# Exploring a minibinder's interface with GrpE

The target is Protein GrpE: MQEQTQQSEEMINEENSAGEEAVENDATPTEGVDTQTTEEDAEAELDPWEALEIEAAKWKDQAIRTAAELDNFRKRMTREKLDAVRYGNQRLLEELLPVLDNFEMGMQAAAQEKGSMLYMGMDMVHKQIGEFFTTQNVTEIPTTVGGDFDPNLHDAISQEPSSEIEDGKIIRIVRKGYQIGDRLLRPSNVTVAQSAESSESSENQPQPENE

The starting minibinder is: GSGEMTKEEEARALLRELLRIIRAFLRAFQPEADPDGDPGPPRRRRVLRYFYAFYEELDELVS

Predicted structure:
């Protein structure tokens, strides 16, 4: 993840590695060899003029390769800079999410008295948190009871037998998941329905709640 | 910085403003506001513990 940027920077500092093979797109040599040697004196290397032309071609080829490497490096650095600007708040937001979980638990507990001043005031704070997420391009992962489990967005932390929810579908949302733009901040923690098989002990044994 | 705040700096500033609002609101529900010193119903105390925990953790995060 972030370590890729540091490794790229080390490659920049090692410019004597001219022999990497991943980038010979421009390895087409100049075709000038035909013009200077109509095969007089077959061993050609004796002629000082031909030796200079061969050396010049090598330097030209090296310059072309170096220019291509620099261009690739510039393109990569530009992309990495844009990513850093776009996601510069990601670590802070990742650390914020567990803190927000306490707020969500408080809201759930306060919901017993929705007409109370405490609930109404905290509901206003909850809306402000939502507006904050909008300014940070953070959205809640869509997670629905009875919906499909998606391993890319959800983390199944437990399974429970269910007669109403199809095996492998989501029974309950244990913890909300979030993403920033197209990146996952954290998955939703869910309970998924288990086959009514070995768990059909007739006991609805819920997992311990986070307390 | 000297021209433009980073995304993290902007996020922290918004969270600090939110923190001020939360603090002011929670002070209105301190038990000491009750004339009898009554800590209030047990359910309200549990709810307030969640919100105070949230406040304290948020304050630590953005400080």

Every structure and outcome here comes from computational prediction, and none from a laboratory measurement.

## L18F+V47I+Y50L+L61M

Binder Leu18 touches target Gln128, while binder Val47, Tyr50 and Leu61 meet target Ala110, Met105 and Leu96, respectively. Does this mutant enhance binding?

Prediction: No, binding is greatly diminished. Binder Leu50 keeps only target Gly106, and binder Phe51 loses target Ala110 and Leu118. Thinner packing may be responsible. The starting design remains the running best.

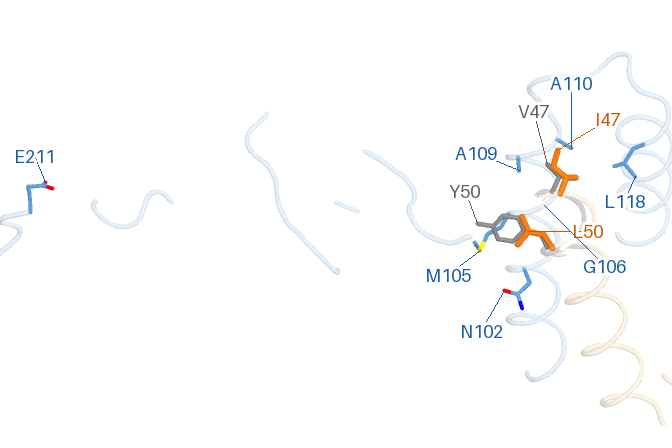
V47I+Y50L near target Met105, Gly106 and Ala109, with old side chains gray, new ones orange and target residues blue. Throughout, dashed lines are the polar contacts of just the one model drawn; some don't hold up in repeat predictions, and the text doesn't count them.

## F25P+F29Y+F51L+A53F

Binder Phe25, Phe29 and Phe51 gather around target Leu118, and binder Ala53 grazes target Asn102. Is this mutant a weaker or stronger partner?

Prediction: Much weaker, it appears, with no reliable binding position. Proline may disrupt the binder's first helix, and leucine may underfill the space Phe51 occupied.

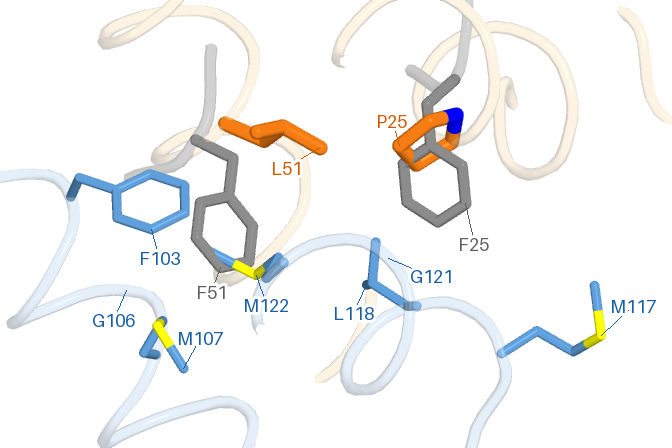
F51L+F25P beside target Phe103, Leu118 and Met122.

## L15M+F29N+Y50S+F54L

Binder Leu15, Phe29, Tyr50 and Phe54 rest against target Phe132, Met117, Met105 and Phe103, respectively. Do these changes sacrifice binding strength?

Prediction: Yes, severely, and the binder's placement becomes uncertain. Removing three aromatic rings at once probably strips away too much nonpolar surface.

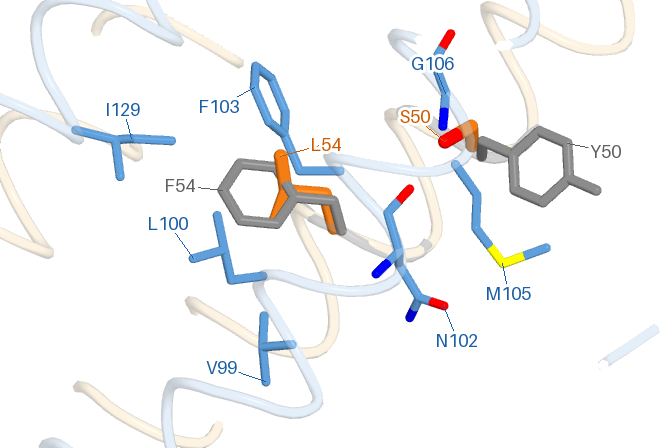
F54L+Y50S, overlaid on the earlier pose, near target Val99, Phe103 and Met105.

## A11Y+R44Y+A53S+E57Y

Binder Ala11 touches target Phe132. Binder Glu57 hydrogen-bonds to target Asn102, which binder Ala53 brushes, while binder Arg44 has no steady partner. Is binding enhanced?

Prediction: No, it is sharply diminished, and no dependable complex emerges. Tyrosine may be too bulky for the space beside target Phe132.

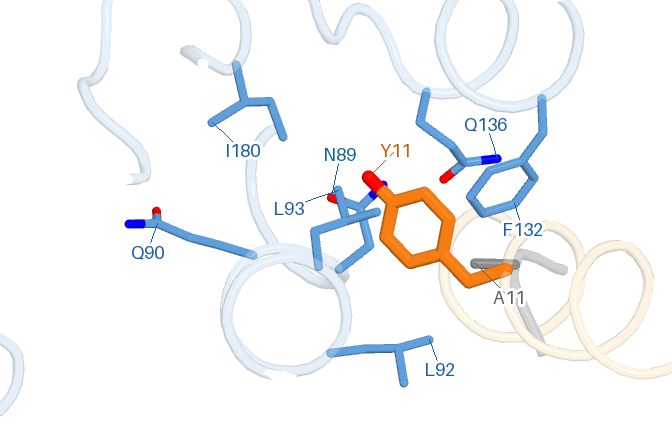
A11Y, overlaid on the earlier pose, near target Leu92 and Phe132.

## F29L+V47A+A53K+E57Q

Binder Phe29 and Val47 both touch target Leu118, while binder Ala53 and Glu57 sit by target Asn102. Is this mutant a weaker or stronger partner?

Prediction: Stronger, it appears, and it becomes the running best. Binder Lys53 packs against target Asn102, and binder Gln57 retains the hydrogen bond. Binder Leu29 keeps target Leu118, and binder Ala47 keeps target Ala109 and Ala110. Smaller nonpolar side chains may let the helices settle closer, though no single change can be credited.

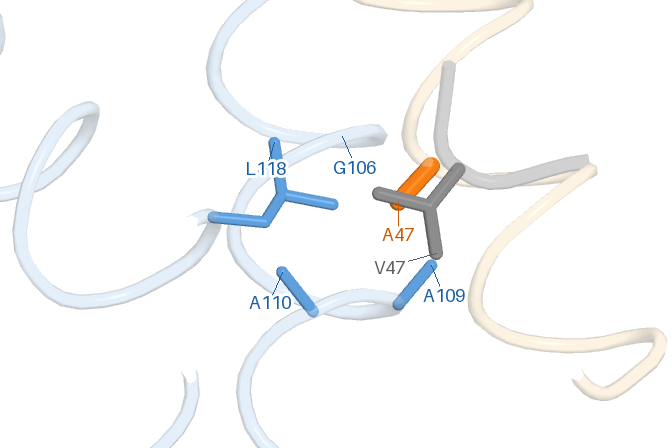
V47A beside target Ala109, Ala110 and Leu118.

## E8Y+A11H+L29K+Y50S

Binder Glu8, Ala11, Leu29 and Tyr50 contact target Leu92, Phe132, Leu118 and Met105, respectively. Does this mutant sacrifice binding strength?

Prediction: Yes, heavily, leaving no trustworthy arrangement. Histidine may crowd target Phe132, and lysine would bring charge to a greasy patch.

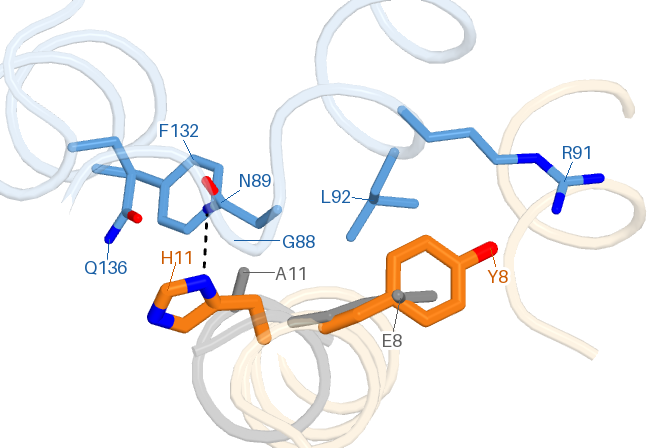
A11H+E8Y near target Asn89, Leu92 and Phe132.

## K7P+R12K+F25Q+E32I

Binder Lys7, Arg12 and Phe25 meet target Asn89, Leu92 and Met122, respectively; Glu32, in the binder's loop, has no lasting contact. Is binding enhanced?

Prediction: No, it is essentially unaltered, so these changes are dropped. Binder Pro7 touches target Val85 and Gly88, binder Gln25 meets target Met122 and Val125, and binder Ile32 reaches target Met117. The ring at binder position 25 seems dispensable, although gains and losses could be cancelling.

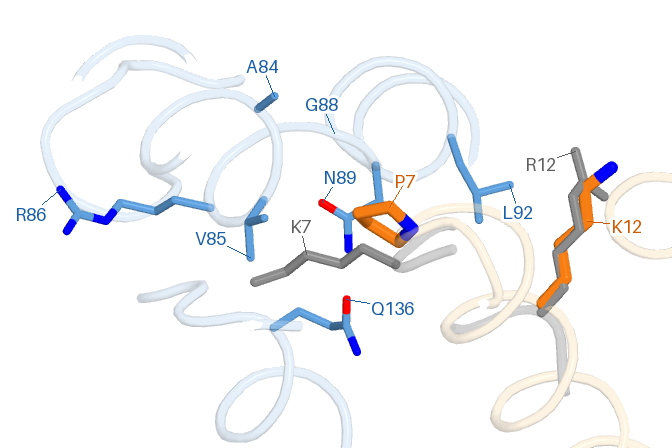
K7P+R12K near target Val85, Asn89 and Leu92.

## A11V+F25E+F51P+L58S

Binder Phe25 and Phe51 share target Met122, binder Ala11 meets target Phe132, and binder Leu58 skims target Leu96. Is this mutant a weaker or stronger partner?

Prediction: Far weaker, it appears, with no settled placement. Proline at binder position 51 removes a well-packed ring and probably distorts the second helix.

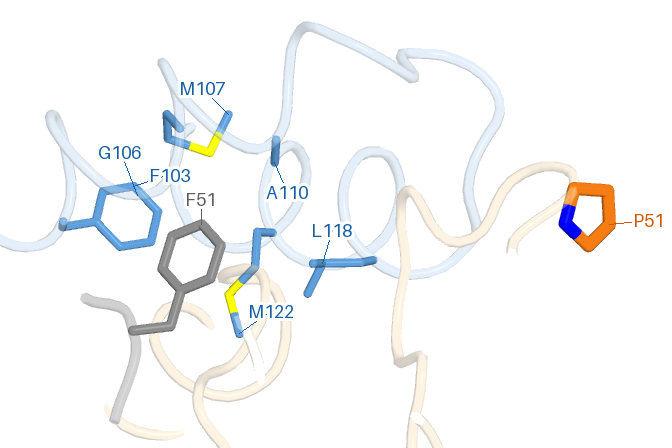
F51P, overlaid on the earlier pose, near target Phe103, Met107 and Met122.

## K7R+L15Y+R44Q+K53R

Binder Leu15 lies against target Leu96 and Phe132. Binder Lys7 and Lys53 touch target Asn89 and Asn102, and binder Arg44 grazes target Leu118. Is binding strength sacrificed?

Prediction: Yes, a great deal, and the new contacts are uncertain. Both arginine swaps preserve charge, so suspicion falls more on fitting a large, polar-tipped tyrosine into a leucine's space.

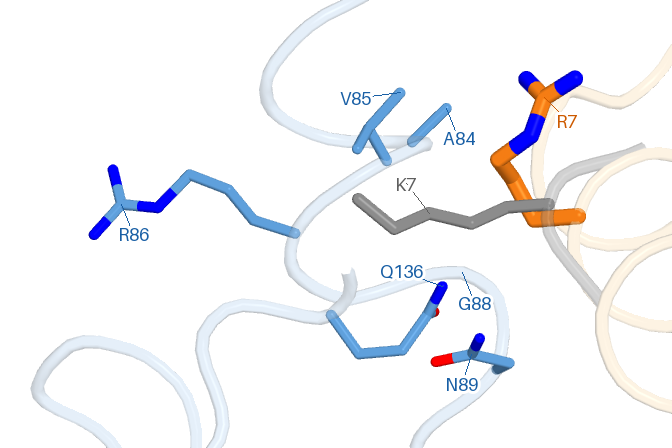
K7R near target Val85, Arg86 and Asn89.

## R20A+F25Q+Y50N+K53L

Binder Phe25 covers target Leu118, Gly121 and Met122. Binder Tyr50 and Lys53 touch target Asn102, while binder Arg20 makes no steady contact. Is binding enhanced?

Prediction: Yes, enhanced, and this mutant becomes the running best. Binder Asn50 hydrogen-bonds to the backbone of target Asn102, and binder Gln25 meets target Met124. Binder Phe51 gains target Gly121 and Val125, and binder Phe54 gains target Ile129; binder Ala20 and Leu53 have no steady partners. The new bond and reseated rings may together explain the gain.

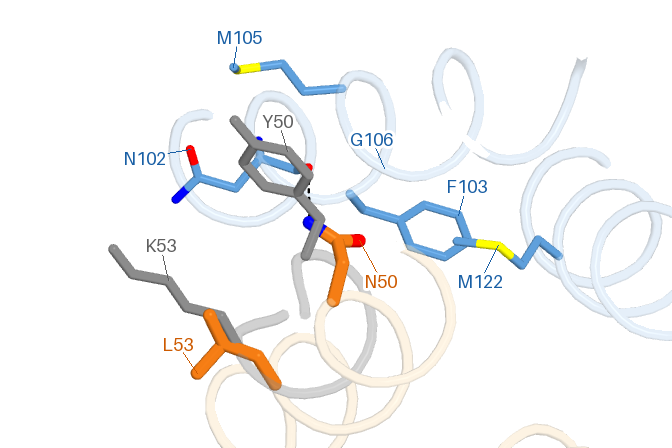
Y50N+K53L near target Asn102, Met105 and Gly106.

## A11Q+N50Q+F51V+L58W

Binder Asn50 bonds to the target backbone, and binder Phe51 nestles against target Phe103 and Met122. Binder Ala11 meets target Phe132, and binder Leu58 brushes target Leu96. Is this mutant a weaker or stronger partner?

Prediction: Much weaker, it appears. The binder shifts, bringing its Gln50 and Val51 to target Phe132 and its Trp58 to target Phe103 and Met122. That patch may favor an aromatic ring enough to draw the binder out of position.

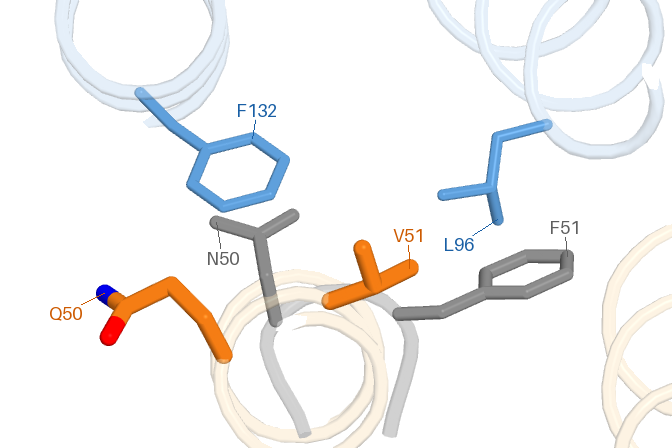
F51V+N50Q near target Leu96 and Phe132, with the old binder overlaid on the new pose.

## L14G+L18Y+I22T+L58R

Binder Leu14, Leu18 and Ile22 line up against target Phe132, Gln128 and Val125, and binder Leu58 skims target Val99. Do these changes sacrifice binding strength?

Prediction: Yes, drastically, and no convincing complex forms. Glycine may loosen the helix, while the more polar replacements probably spoil the binder's hydrophobic face.

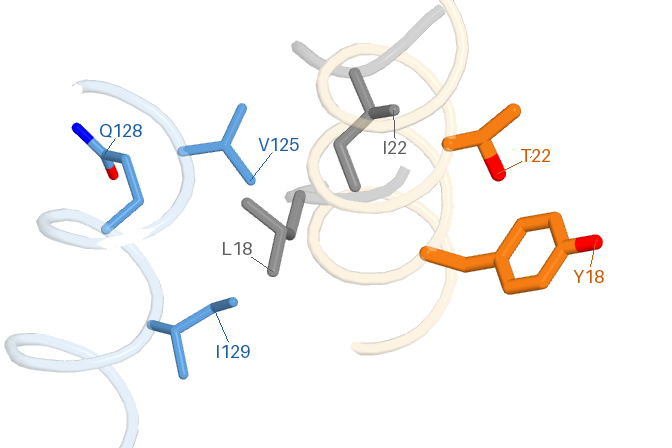
L18Y+I22T, overlaid on the earlier pose, near target Val125, Gln128 and Ile129.

## A11V+L15H+A47P+L58I

Binder Ala11 and Leu15 flank target Phe132, binder Ala47 touches target Ala110, and binder Leu58 grazes target Leu96. Is binding enhanced?

Prediction: No, it is greatly diminished, and the binder cannot be placed reliably. Burying a polar histidine or putting proline in a helix could each be costly.

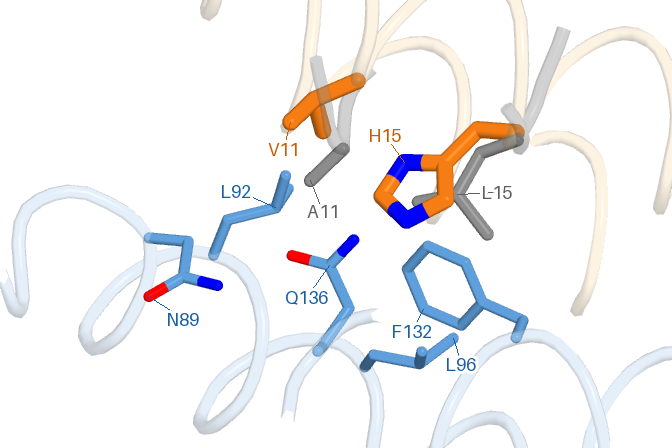
A11V+L15H, overlaid on the earlier pose, near target Leu92, Leu96 and Phe132.

## R12K+L14F+L18F+F51L

Binder Arg12, Leu14, Leu18 and Phe51 contact target Leu92, Phe132, Gln128 and Phe103, respectively. Is this mutant a weaker or stronger partner?

Prediction: Far weaker, it appears, with no clear docking position. These changes preserve charge and greasiness, which suggests that side-chain shape matters too.

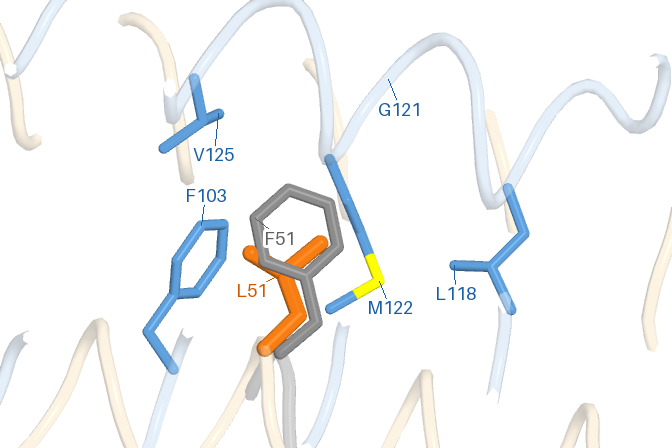
F51L near target Phe103, Met122 and Val125.

## E8A+L29E+R44L+F54V

Binder Leu29 touches target Met117 and Leu118, and binder Phe54 spans target Val99, Phe103 and Ile129. Binder Glu8 and Arg44 make only glancing contact. Is binding strength sacrificed?

Prediction: Yes, strength is sacrificed. Binder Val54 falls short of target Ile129, and binder Asn50 loses its backbone bond. These losses may outweigh a new hydrogen bond from binder Glu29 to the backbone of target Leu118.

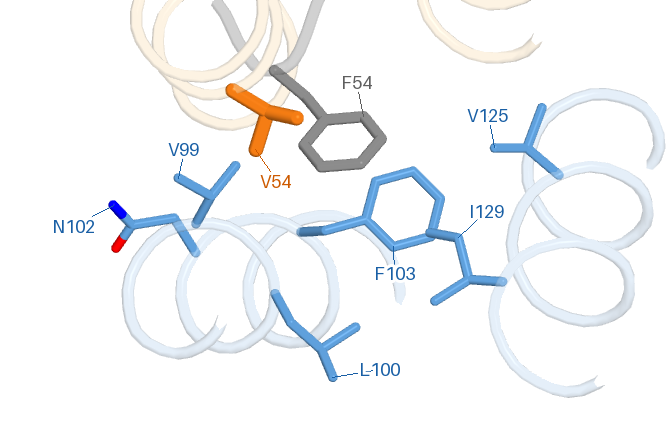
F54V near target Val99, Phe103 and Ile129.

## E8Q+L14Y+L29S+L48F

Binder Leu14 rests on target Phe132, binder Leu29 and Leu48 share target Leu118, and binder Glu8 brushes target Leu92. Is binding enhanced?

Prediction: No, diminished. Binder Tyr14 hydrogen-bonds to the backbone of target Gln128, and binder Arg44 forms a salt bridge with target Glu113. However, binder Ser29 misses target Met117 and binder Asn50 loses its bond, so the added polar contacts apparently fail to compensate.

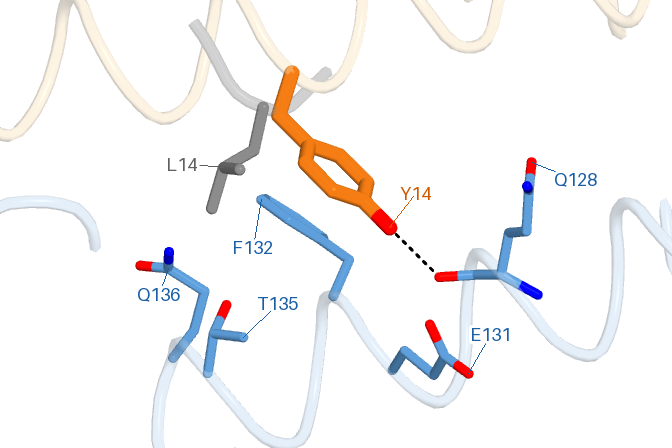
L14Y near target Gln128, Phe132 and Thr135.

## R20A+F25Q+F29L+V47A+Y50N+A53L+E57Q

The best predicted design overall carries these changes from the start: GSGEMTKEEEARALLRELLAIIRAQLRALQPEADPDGDPGPPRRRRALRNFYLFYEQLDELVS

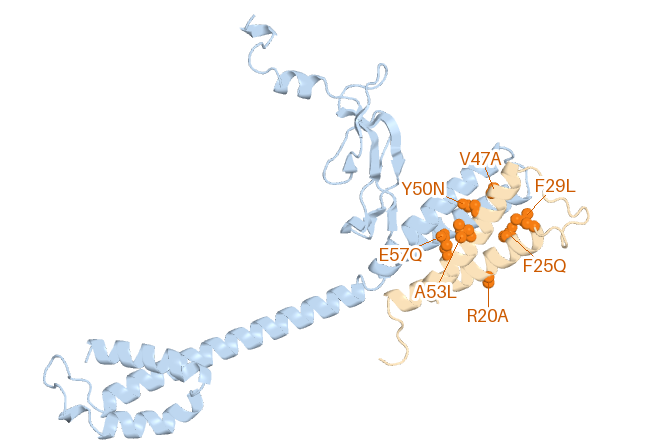
The final complex, with the target pale blue, the binder pale orange and side chains that differ from the start as orange spheres.

The predictions favor a closely fitted, mostly nonpolar face against GrpE's helices, though every mutant combines changes, so each positional preference is an inference. On the binder's first helix, they favor small Ala11 with Leu14 and Leu15 around target Phe132, aliphatic Leu18 and Ile22 along target Gln128 and Val125, and Leu29 on target Met117 and Leu118. Binder position 25 accepts glutamine.

On the binder's second helix, they favor aromatic Phe51 and Phe54 around target Phe103, small Ala47 against target Ala110, and the amides Asn50 and Gln57 at the target's Asn102 backbone and Val99.

They argue against enlarging binder position 11, placing rings at 14, 15 or 18, shrinking 51 or 54, making 29 polar, or putting proline in the middle of the helical interface. An extra hydrogen bond is not expected to help when existing contacts are lost along the way.